Engineer: The target is an HD domain-containing protein from Bacillota: MAAWQRVIDLFRFKLRKDDRQLAESYLEEAGLFLFNQMSYADQKHAVNVGRYLLSDKIDTTGADLKLLIKAALLHDVGKVKGEIAWWNRIIVGVIRRFFPKLRQKRAKRGEAGLGHALYVDLSHPDRGAYMAQSLGIDPTVVSLIKHHHDPLNEQASLELALLQIADAKS

The starting binder is a nanobody: QVQLQESGGGLVQPGGSLRLSCAASGDISSIILMGWYRQSPGKQRELVATIFDNGSTYHVYSVKGRFTISRENAKNAWYLQMNSLKPEDTGVYYCHAGTPYPADSWGQGTQVTVSS

This is the structural model for those sequences.
Amino acid sequence: MAAWQRVIDLFRFKLRKDDRQLAESYLEEAGLFLFNQMSYADQKHAVNVGRYLLSDKIDTTGADLKLLIKAALLHDVGKVKGEIAWWNRIIVGVIRRFFPKLRQKRAKRGEAGLGHALYVDLSHPDRGAYMAQSLGIDPTVVSLIKHHHDPLNEQASLELALLQIADAKS
Amino acid sequence: QVQLQESGGGLVQPGGSLRLSCAASGDISSIILMGWYRQSPGKQRELVATIFDNGSTYHVYSVKGRFTISRENAKNAWYLQMNSLKPEDTGVYYCHAGTPYPADSWGQGTQVTVSS
């Protein structure tokens, strides 16, 4: 995705119809509820990851494509609408590099601002996996959400490797 | 650790109502979601409803429109208002606190019986 399109997406409040239709074609009631909790920018990113996996730019032979697209659409659900403003992300990065103990101490559930931004950053893949598991999402999809930032090892599934490639290209 | 205490179960006729309550104590700042599950005899525990830390609620299809999850942050409590109860709603109801570190917390369970 070109950098200027990411800027344009920050000012949008609504997905395009075809992007919404992609999410609706792969996600059932629980998955679509989770998807709708994300910001529009995160929803667009998730759809772009799914579209990349569906494109001819990547070979998905041997993967369970339906589960993979569900995981692509849901991988960032641990983030919620408007919880991290862009300048808070810069501040969180500074705290992470220089004051890691402060990050854990000041992370707080449910409040807007820097403490909540630290909480979301610290737990985002695990938080998303817990949310998906709590709503009965397929355990394979839950595992992909949980591990989508993990370094790949010998036991990593084809689906995890493909998800990480698509996430990086999008 | 989070400790959970449930109340409000009982025996009720079809069409009746019950309100379940769950109070949390301990490390409540670690809770990212709060919910209710139920288990009928011989079946697996199943989700009923969840409320997320941003206030959004999710109810499974079989209870949508009849059950309402809510929370009272000042009391560290959440509730399940159960209306229009049916015999298939019979089971042990567990409150649930989702805490990614170190592990989820569960209540002991409260029996709900819907019978003529």

Where do they meet?

Analyst: Mostly on the target's helices, around Phe33, Gln37, Tyr130, Met131 and Leu135, with Arg109 in a loop. The binder's CDR2 covers Phe33, CDR3 meets Tyr130, and CDR1 reaches Arg109 and Met131. Numbering is sequential along each chain, not an antibody scheme. All structures and binding changes here are computed predictions, not lab measurements.

Engineer: Binder Tyr58 rests against target Ala30, Phe33 and Leu135. Suppose someone mutates tyrosine 58 to aspartate. Is that an upgrade?

Analyst: No, a large predicted downgrade, with no reliable bound arrangement. A short, charged side chain probably suits this hydrophobic patch much less than an aromatic ring does.

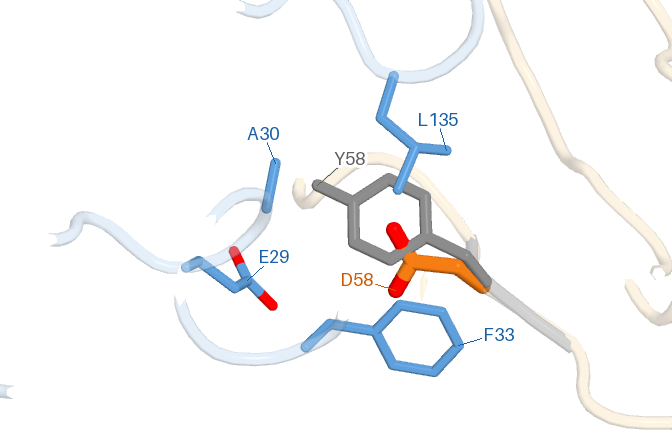
Tyrosine 58 to aspartate, overlaid on the earlier pose, with the old side chain gray, the new one orange, and target Ala30, Phe33 and Leu135 blue. Each close-up shows one of several predicted models, with close polar atoms joined by dashes; only those that persist from model to model count as bonds in the text.

Engineer: Binder Phe52 touches target Phe33, Met131 and Leu135. What happens to binding with phenylalanine 52 to leucine?

Analyst: It is predicted to go up, making this the current lead. The binder repositions, Leu52 meets target Phe33, Gln37 and Met131, and binder Ser56 also reaches Phe33. A smaller hydrophobic side chain may let the surfaces settle together better.

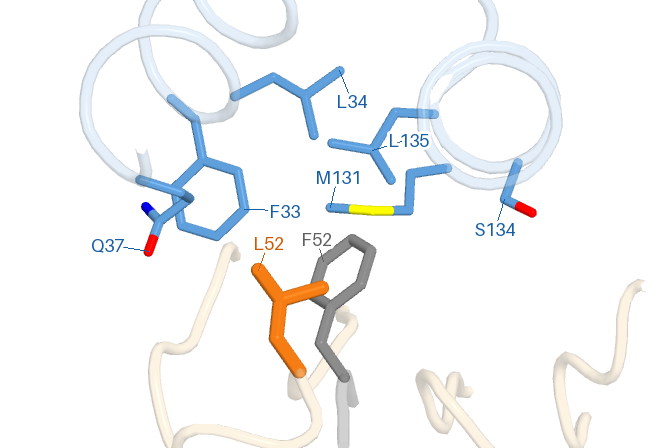
Phenylalanine 52 to leucine, beside target Phe33, Gln37 and Met131.

Engineer: Do isoleucine 32 to valine, threonine 99 to valine and aspartate 104 to histidine together help or hurt?

Analyst: Ile32 touches target Arg127 and Tyr130, Thr99 grazes Tyr130, and Asp104 hydrogen-bonds to it. The mutations hurt badly in the prediction, leaving no dependable pose. All three border target Tyr130, but none can be singled out.

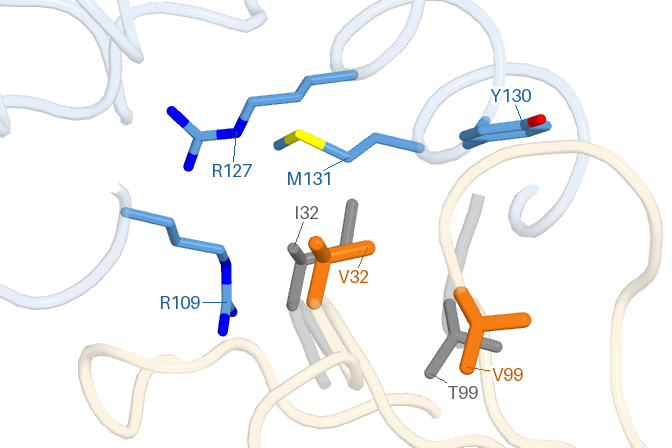
Isoleucine 32 to valine and threonine 99 to valine, with target Arg127 and Tyr130.

Engineer: Binder Pro100 only brushes target Tyr130. How does binding shift, if at all, with proline 100 to leucine?

Analyst: Predicted binding hardly shifts, so proline stays. Leucine reaches target Asp126 and Arg127, but those added contacts bring no evident benefit.

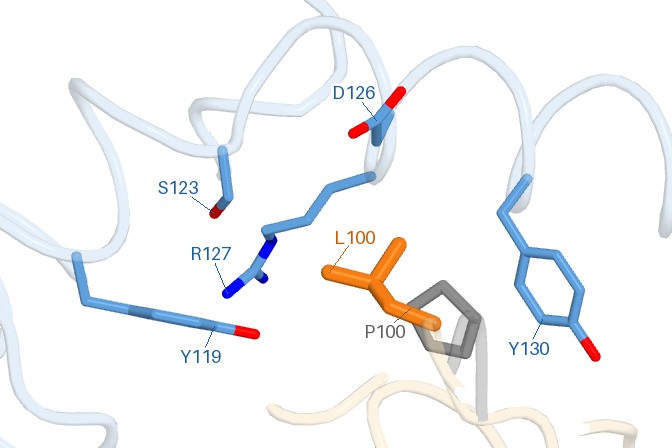
Proline 100 to leucine, near target Asp126, Arg127 and Tyr130.

Engineer: Evaluate serine 30 to glycine, tyrosine 58 to phenylalanine and glycine 98 to isoleucine: better binder, worse or equivalent?

Analyst: Ser30 has no stable partner, Tyr58 covers target Glu29, Ala30, Phe33 and Leu135, and Gly98 skims Tyr130. This is a far worse binder, as modelled. Phe58 keeps the same partners, while Ile98 presses on target Tyr130 and Ser134. The pose moves, and Tyr130 loses its packing with binder Ile32 and Leu33 and its hydrogen bond to Asp104. Crowding at 98 is plausible, though not isolated.

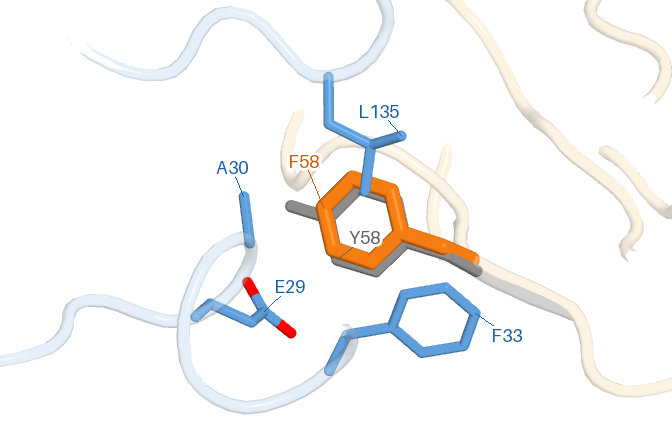
Tyrosine 58 to phenylalanine, against target Glu29, Ala30, Phe33 and Leu135.

Engineer: Binder Leu33 lies against target Tyr130, Met131 and Ser134. Would leucine 33 to alanine be an upgrade?

Analyst: No, the prediction is more of a wash, and leucine stays. Alanine just grazes Ser134, and binder Asp104 loses target Tyr130. In the shifted pose, binder Tyr37 and Thr50 gain hydrogen bonds to the target backbone, which may compensate.

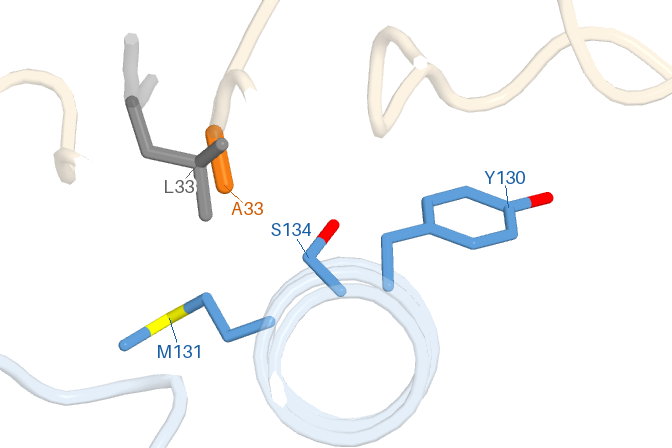
Leucine 33 to alanine, beside target Tyr130, Met131 and Ser134.

Engineer: Binder Asp104 both leans on target Tyr130 and hydrogen-bonds to it. What happens with aspartate 104 to glutamate?

Analyst: Predicted binding goes down. The hydrogen bond survives but the packing is lost. With the charge unchanged, the extra length probably spoils the fit.

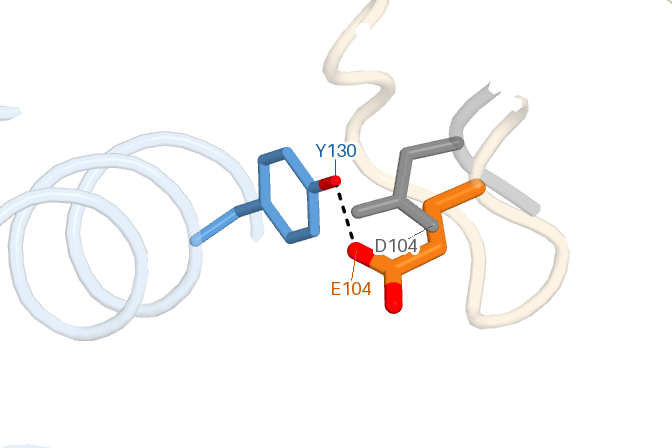
Aspartate 104 to glutamate, next to target Tyr130.

Engineer: Does combining leucine 33 to arginine, aspartate 53 to serine and aspartate 104 to serine help or hurt?

Analyst: Leu33 and Asp104 both hold target Tyr130, while Asp53 lightly touches target Glu83. The combination is predicted to hurt greatly, and no trustworthy pose emerges. Placing a charge near target Met131 or giving up Asp104 could each contribute.

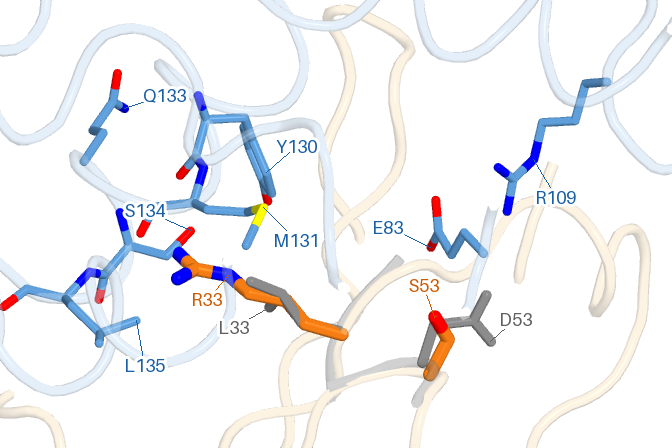
Leucine 33 to arginine and aspartate 53 to serine, overlaid on the earlier pose, with target Glu83, Tyr130 and Met131.

Engineer: Binder Ser56 touches target Phe33 and hydrogen-bonds to Gln37, while binder Thr99 grazes Tyr130. How does binding shift with serine 56 to glycine plus threonine 99 to isoleucine?

Analyst: It shifts upward in the prediction, and both join the current lead. Gly56 keeps only faint contact with Phe33 and Gln37, while the backbone of Ile99 hydrogen-bonds to target Tyr130. The loops may sit more comfortably, but the credit cannot be divided.

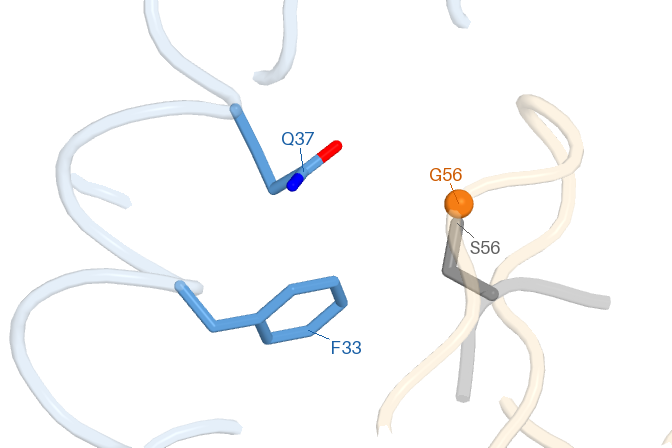
Serine 56 to glycine, near target Phe33 and Gln37.

Engineer: Binder Ser29 has no lasting target contact. Evaluate serine 29 to lysine: better, worse or equivalent?

Analyst: Equivalent, as computed, so serine stays. Binder Lys29 and Ile31 gain backbone hydrogen bonds to target Arg109, while binder Ile32 loses target Arg127. The changes may cancel.

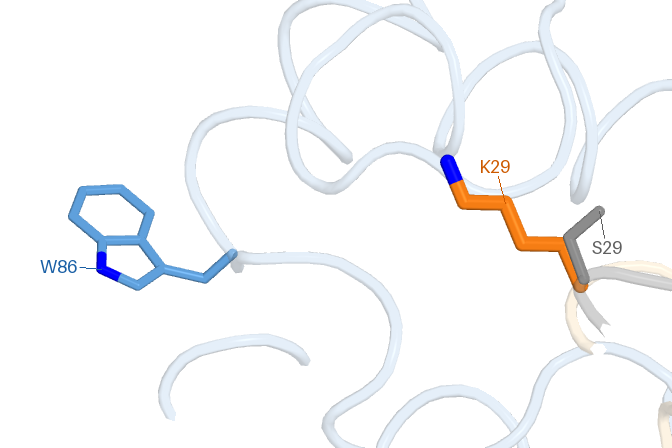
Serine 29 to lysine, with target Trp86.

Engineer: In the current lead, Pro100 sits against target Tyr130. Suppose proline 100 to leucine is made here. Is that an upgrade?

Analyst: Yes, a predicted upgrade, and it carries forward. Leu100 spans target Asp126 and Tyr130, although binder Tyr37 loses its hydrogen bond to the backbone of target Ser134. This mutation is neutral before Gly56 and Ile99 arrive, so they may change how the loop presents leucine.

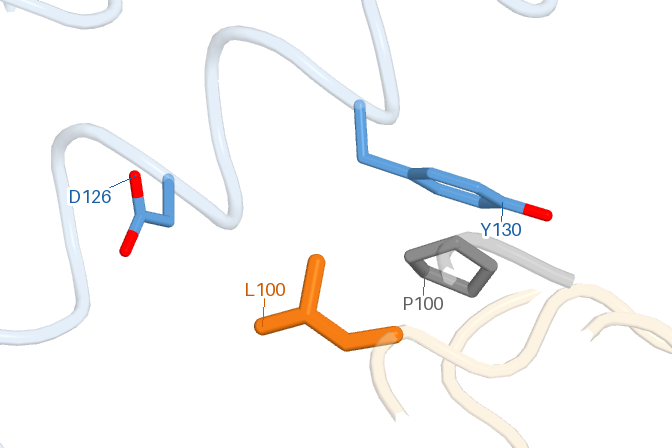
Proline 100 to leucine, beside target Asp126 and Tyr130.

Engineer: Binder Pro102 makes no consistent contact. What happens with proline 102 to serine?

Analyst: Binding is expected to stay put, and the current lead stands. Serine finds no partner either. Binder Ser30 gains a backbone hydrogen bond to target Arg109 and binder Tyr101 meets target Asp126, perhaps offset by Leu100 leaving Tyr130.

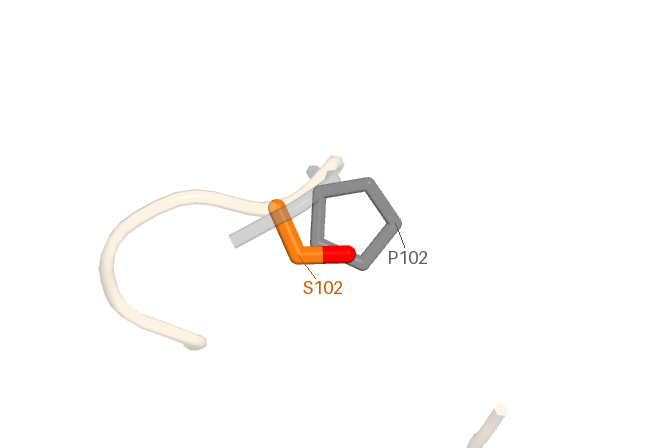
Proline 102 to serine, with no target residue close enough to draw.

Engineer: Do leucine 52 to phenylalanine, glycine 98 to valine and isoleucine 99 to leucine help or hurt?

Analyst: Leu52 contacts target Phe33, Gln37 and Met131, while the other two skim Tyr130. The set hurts predicted binding severely. Phe52 adds target Leu34 and Val98 meets Tyr130, but Leu99 disengages. Binder Leu33 and Leu100 both lose Tyr130, and Leu100 also loses Asp126. Bulk at 98 may again displace its neighbours, though the other mutations could matter too.

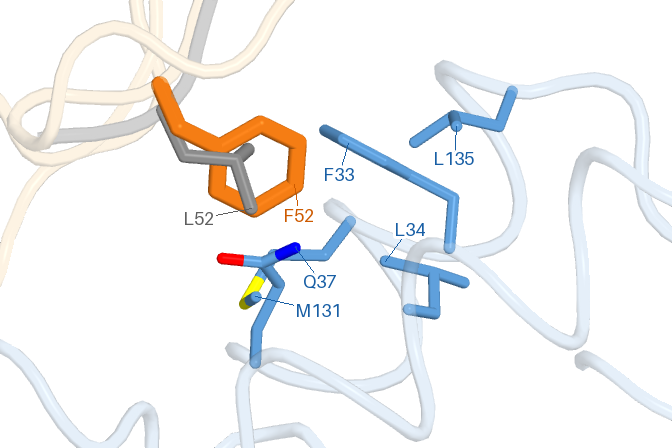
Leucine 52 to phenylalanine, among target Phe33, Leu34, Gln37 and Met131.

Engineer: How does binding shift with isoleucine 32 to leucine, leucine 100 to valine and proline 102 to serine?

Analyst: Ile32 touches target Tyr130, Leu100 touches Asp126 and Tyr130, and Pro102 has no partner. Modelled binding shifts upward, and all three enter the current lead. Leu32 adds target Arg127 and Met131, and Val100 adds Arg127, while Ser102 stays free. Binder Asp27 forms a salt bridge with target Arg109, and binder Tyr101 settles against target Ser123 and Asp126. Since Ser102 alone is neutral, the reshaped hydrophobic side chains probably contribute.

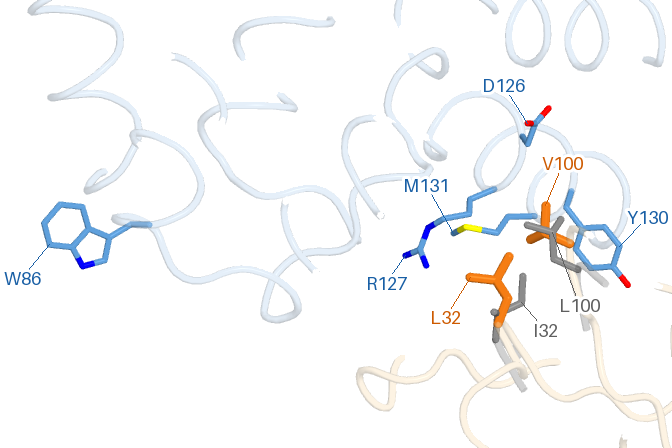
Leucine 100 to valine and isoleucine 32 to leucine, with target Asp126, Arg127, Tyr130 and Met131.

Engineer: Binder Tyr101 lies on target Ser123 and Asp126, hydrogen-bonding to the latter. Evaluate tyrosine 101 to tryptophan: better, worse or equivalent?

Analyst: A worse binder, by prediction. Tryptophan keeps those interactions, so local contacts don't explain it. Binder Ser29 loses a backbone hydrogen bond to target Arg109, possibly a distant effect of the larger ring.

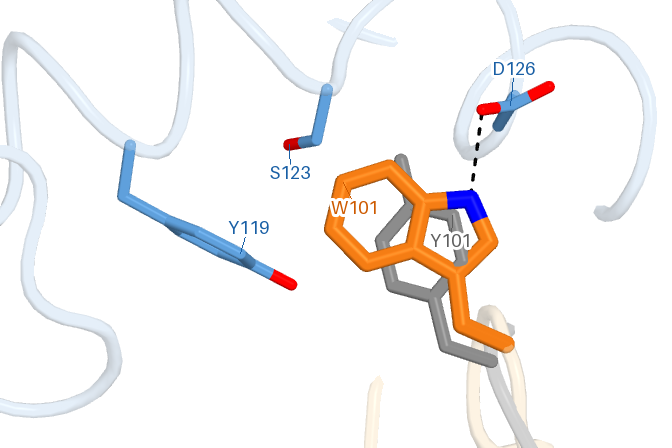
Tyrosine 101 to tryptophan, near target Tyr119, Ser123 and Asp126.

Engineer: Binder Leu33 now contacts target Tyr130 and Met131. Would leucine 33 to serine be an upgrade?

Analyst: No, a large predicted downgrade. Serine scarcely reaches Tyr130, and binder Thr50 loses target Leu135. Alanine is tolerated in an earlier design, so size alone is an incomplete explanation. Serine's polarity may be unsuitable, or this lead may depend more on leucine.

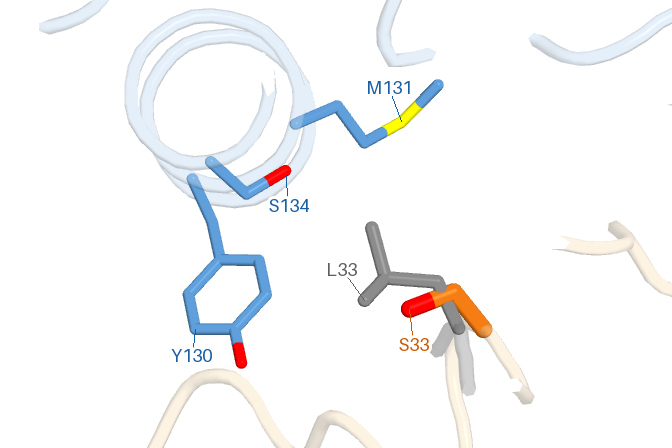
Leucine 33 to serine, beside target Tyr130, Met131 and Ser134.

Engineer: Binder Asp27 pairs with target Arg109, and binder Tyr58 covers target Glu29, Ala30, Phe33 and Leu135. What happens with aspartate 27 to glutamate plus tyrosine 58 to methionine?

Analyst: Computed binding goes down. The salt bridge disappears, as does the backbone bond from binder Ser29 to Arg109, and Met58 misses target Glu29. Either the longer acid or the missing ring could be responsible.

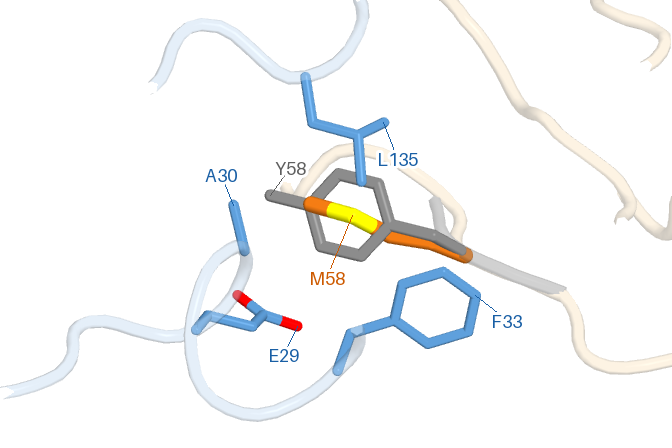
Tyrosine 58 to methionine, with target Glu29, Ala30, Phe33 and Leu135.

Engineer: Binder Leu33 adjoins target Tyr130 and Met131, and binder Tyr101 adjoins target Ser123 and Asp126. Do leucine 33 to tyrosine and tyrosine 101 to methionine help or hurt?

Analyst: They hurt greatly in the prediction, with no convincing placement of the binder. A ring may crowd position 33, and methionine lacks the hydroxyl of Tyr101, but the effects are not separated.

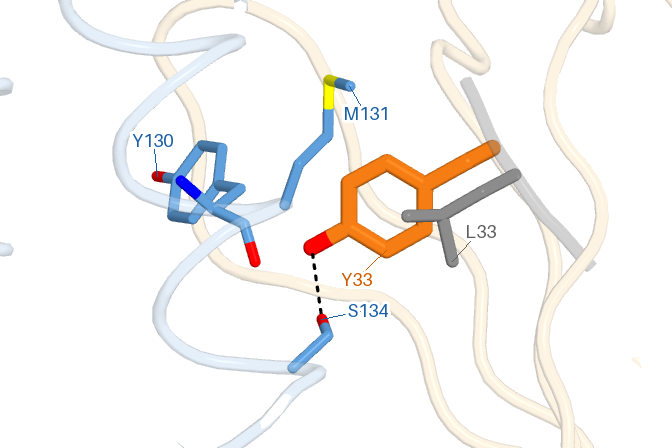
Leucine 33 to tyrosine, near target Tyr130, Met131 and Ser134.

Engineer: Which design is best overall?

Analyst: The one carrying Leu32, Leu52, Gly56, Ile99, Val100 and Ser102. It has a confidently modelled interface and is predicted to bind far better than the start: QVQLQESGGGLVQPGGSLRLSCAASGDISSILLMGWYRQSPGKQRELVATILDNGGTYHVYSVKGRFTISRENAKNAWYLQMNSLKPEDTGVYYCHAGIVYSADSWGQGTQVTVSS

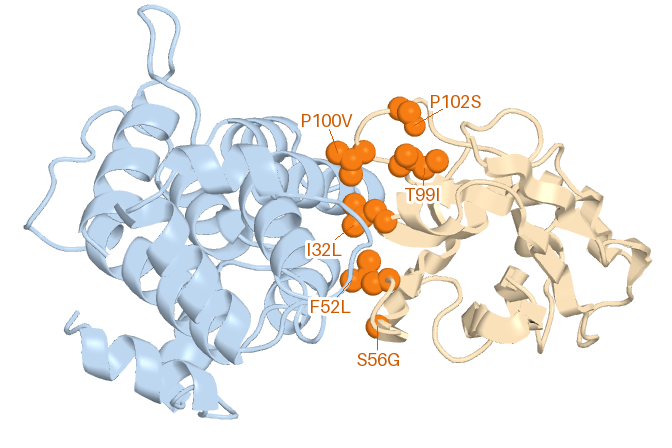
The whole final complex, with the target pale blue, the binder pale orange, and side chains that differ from the start as orange spheres.

Engineer: What does this target want from a binder?

Analyst: The predictions favor surrounding target Tyr130 and its helical neighbours with medium-sized aliphatic side chains, here binder Leu32, Leu33 and Val100, while binder His96 and Asp104 hydrogen-bond to that tyrosine. Around target Phe33, they favor leucine at binder position 52 and tyrosine at 58, with binder Thr50 against target Leu135. Polar contacts complete the site: binder Asp27 and Ser29 with target Arg109, binder Asn54 with target Gln37, and binder Tyr101 with target Asp126.

They disfavor aspartate at binder position 58, serine at 33, glutamate at 104 and tryptophan at 101. Bulk at 98 and arginine or tyrosine at 33 also look risky, though those appear only alongside other mutations. Extra contacts alone are not enough: the predictions favor side chains that fit without dislodging their neighbours from target Tyr130.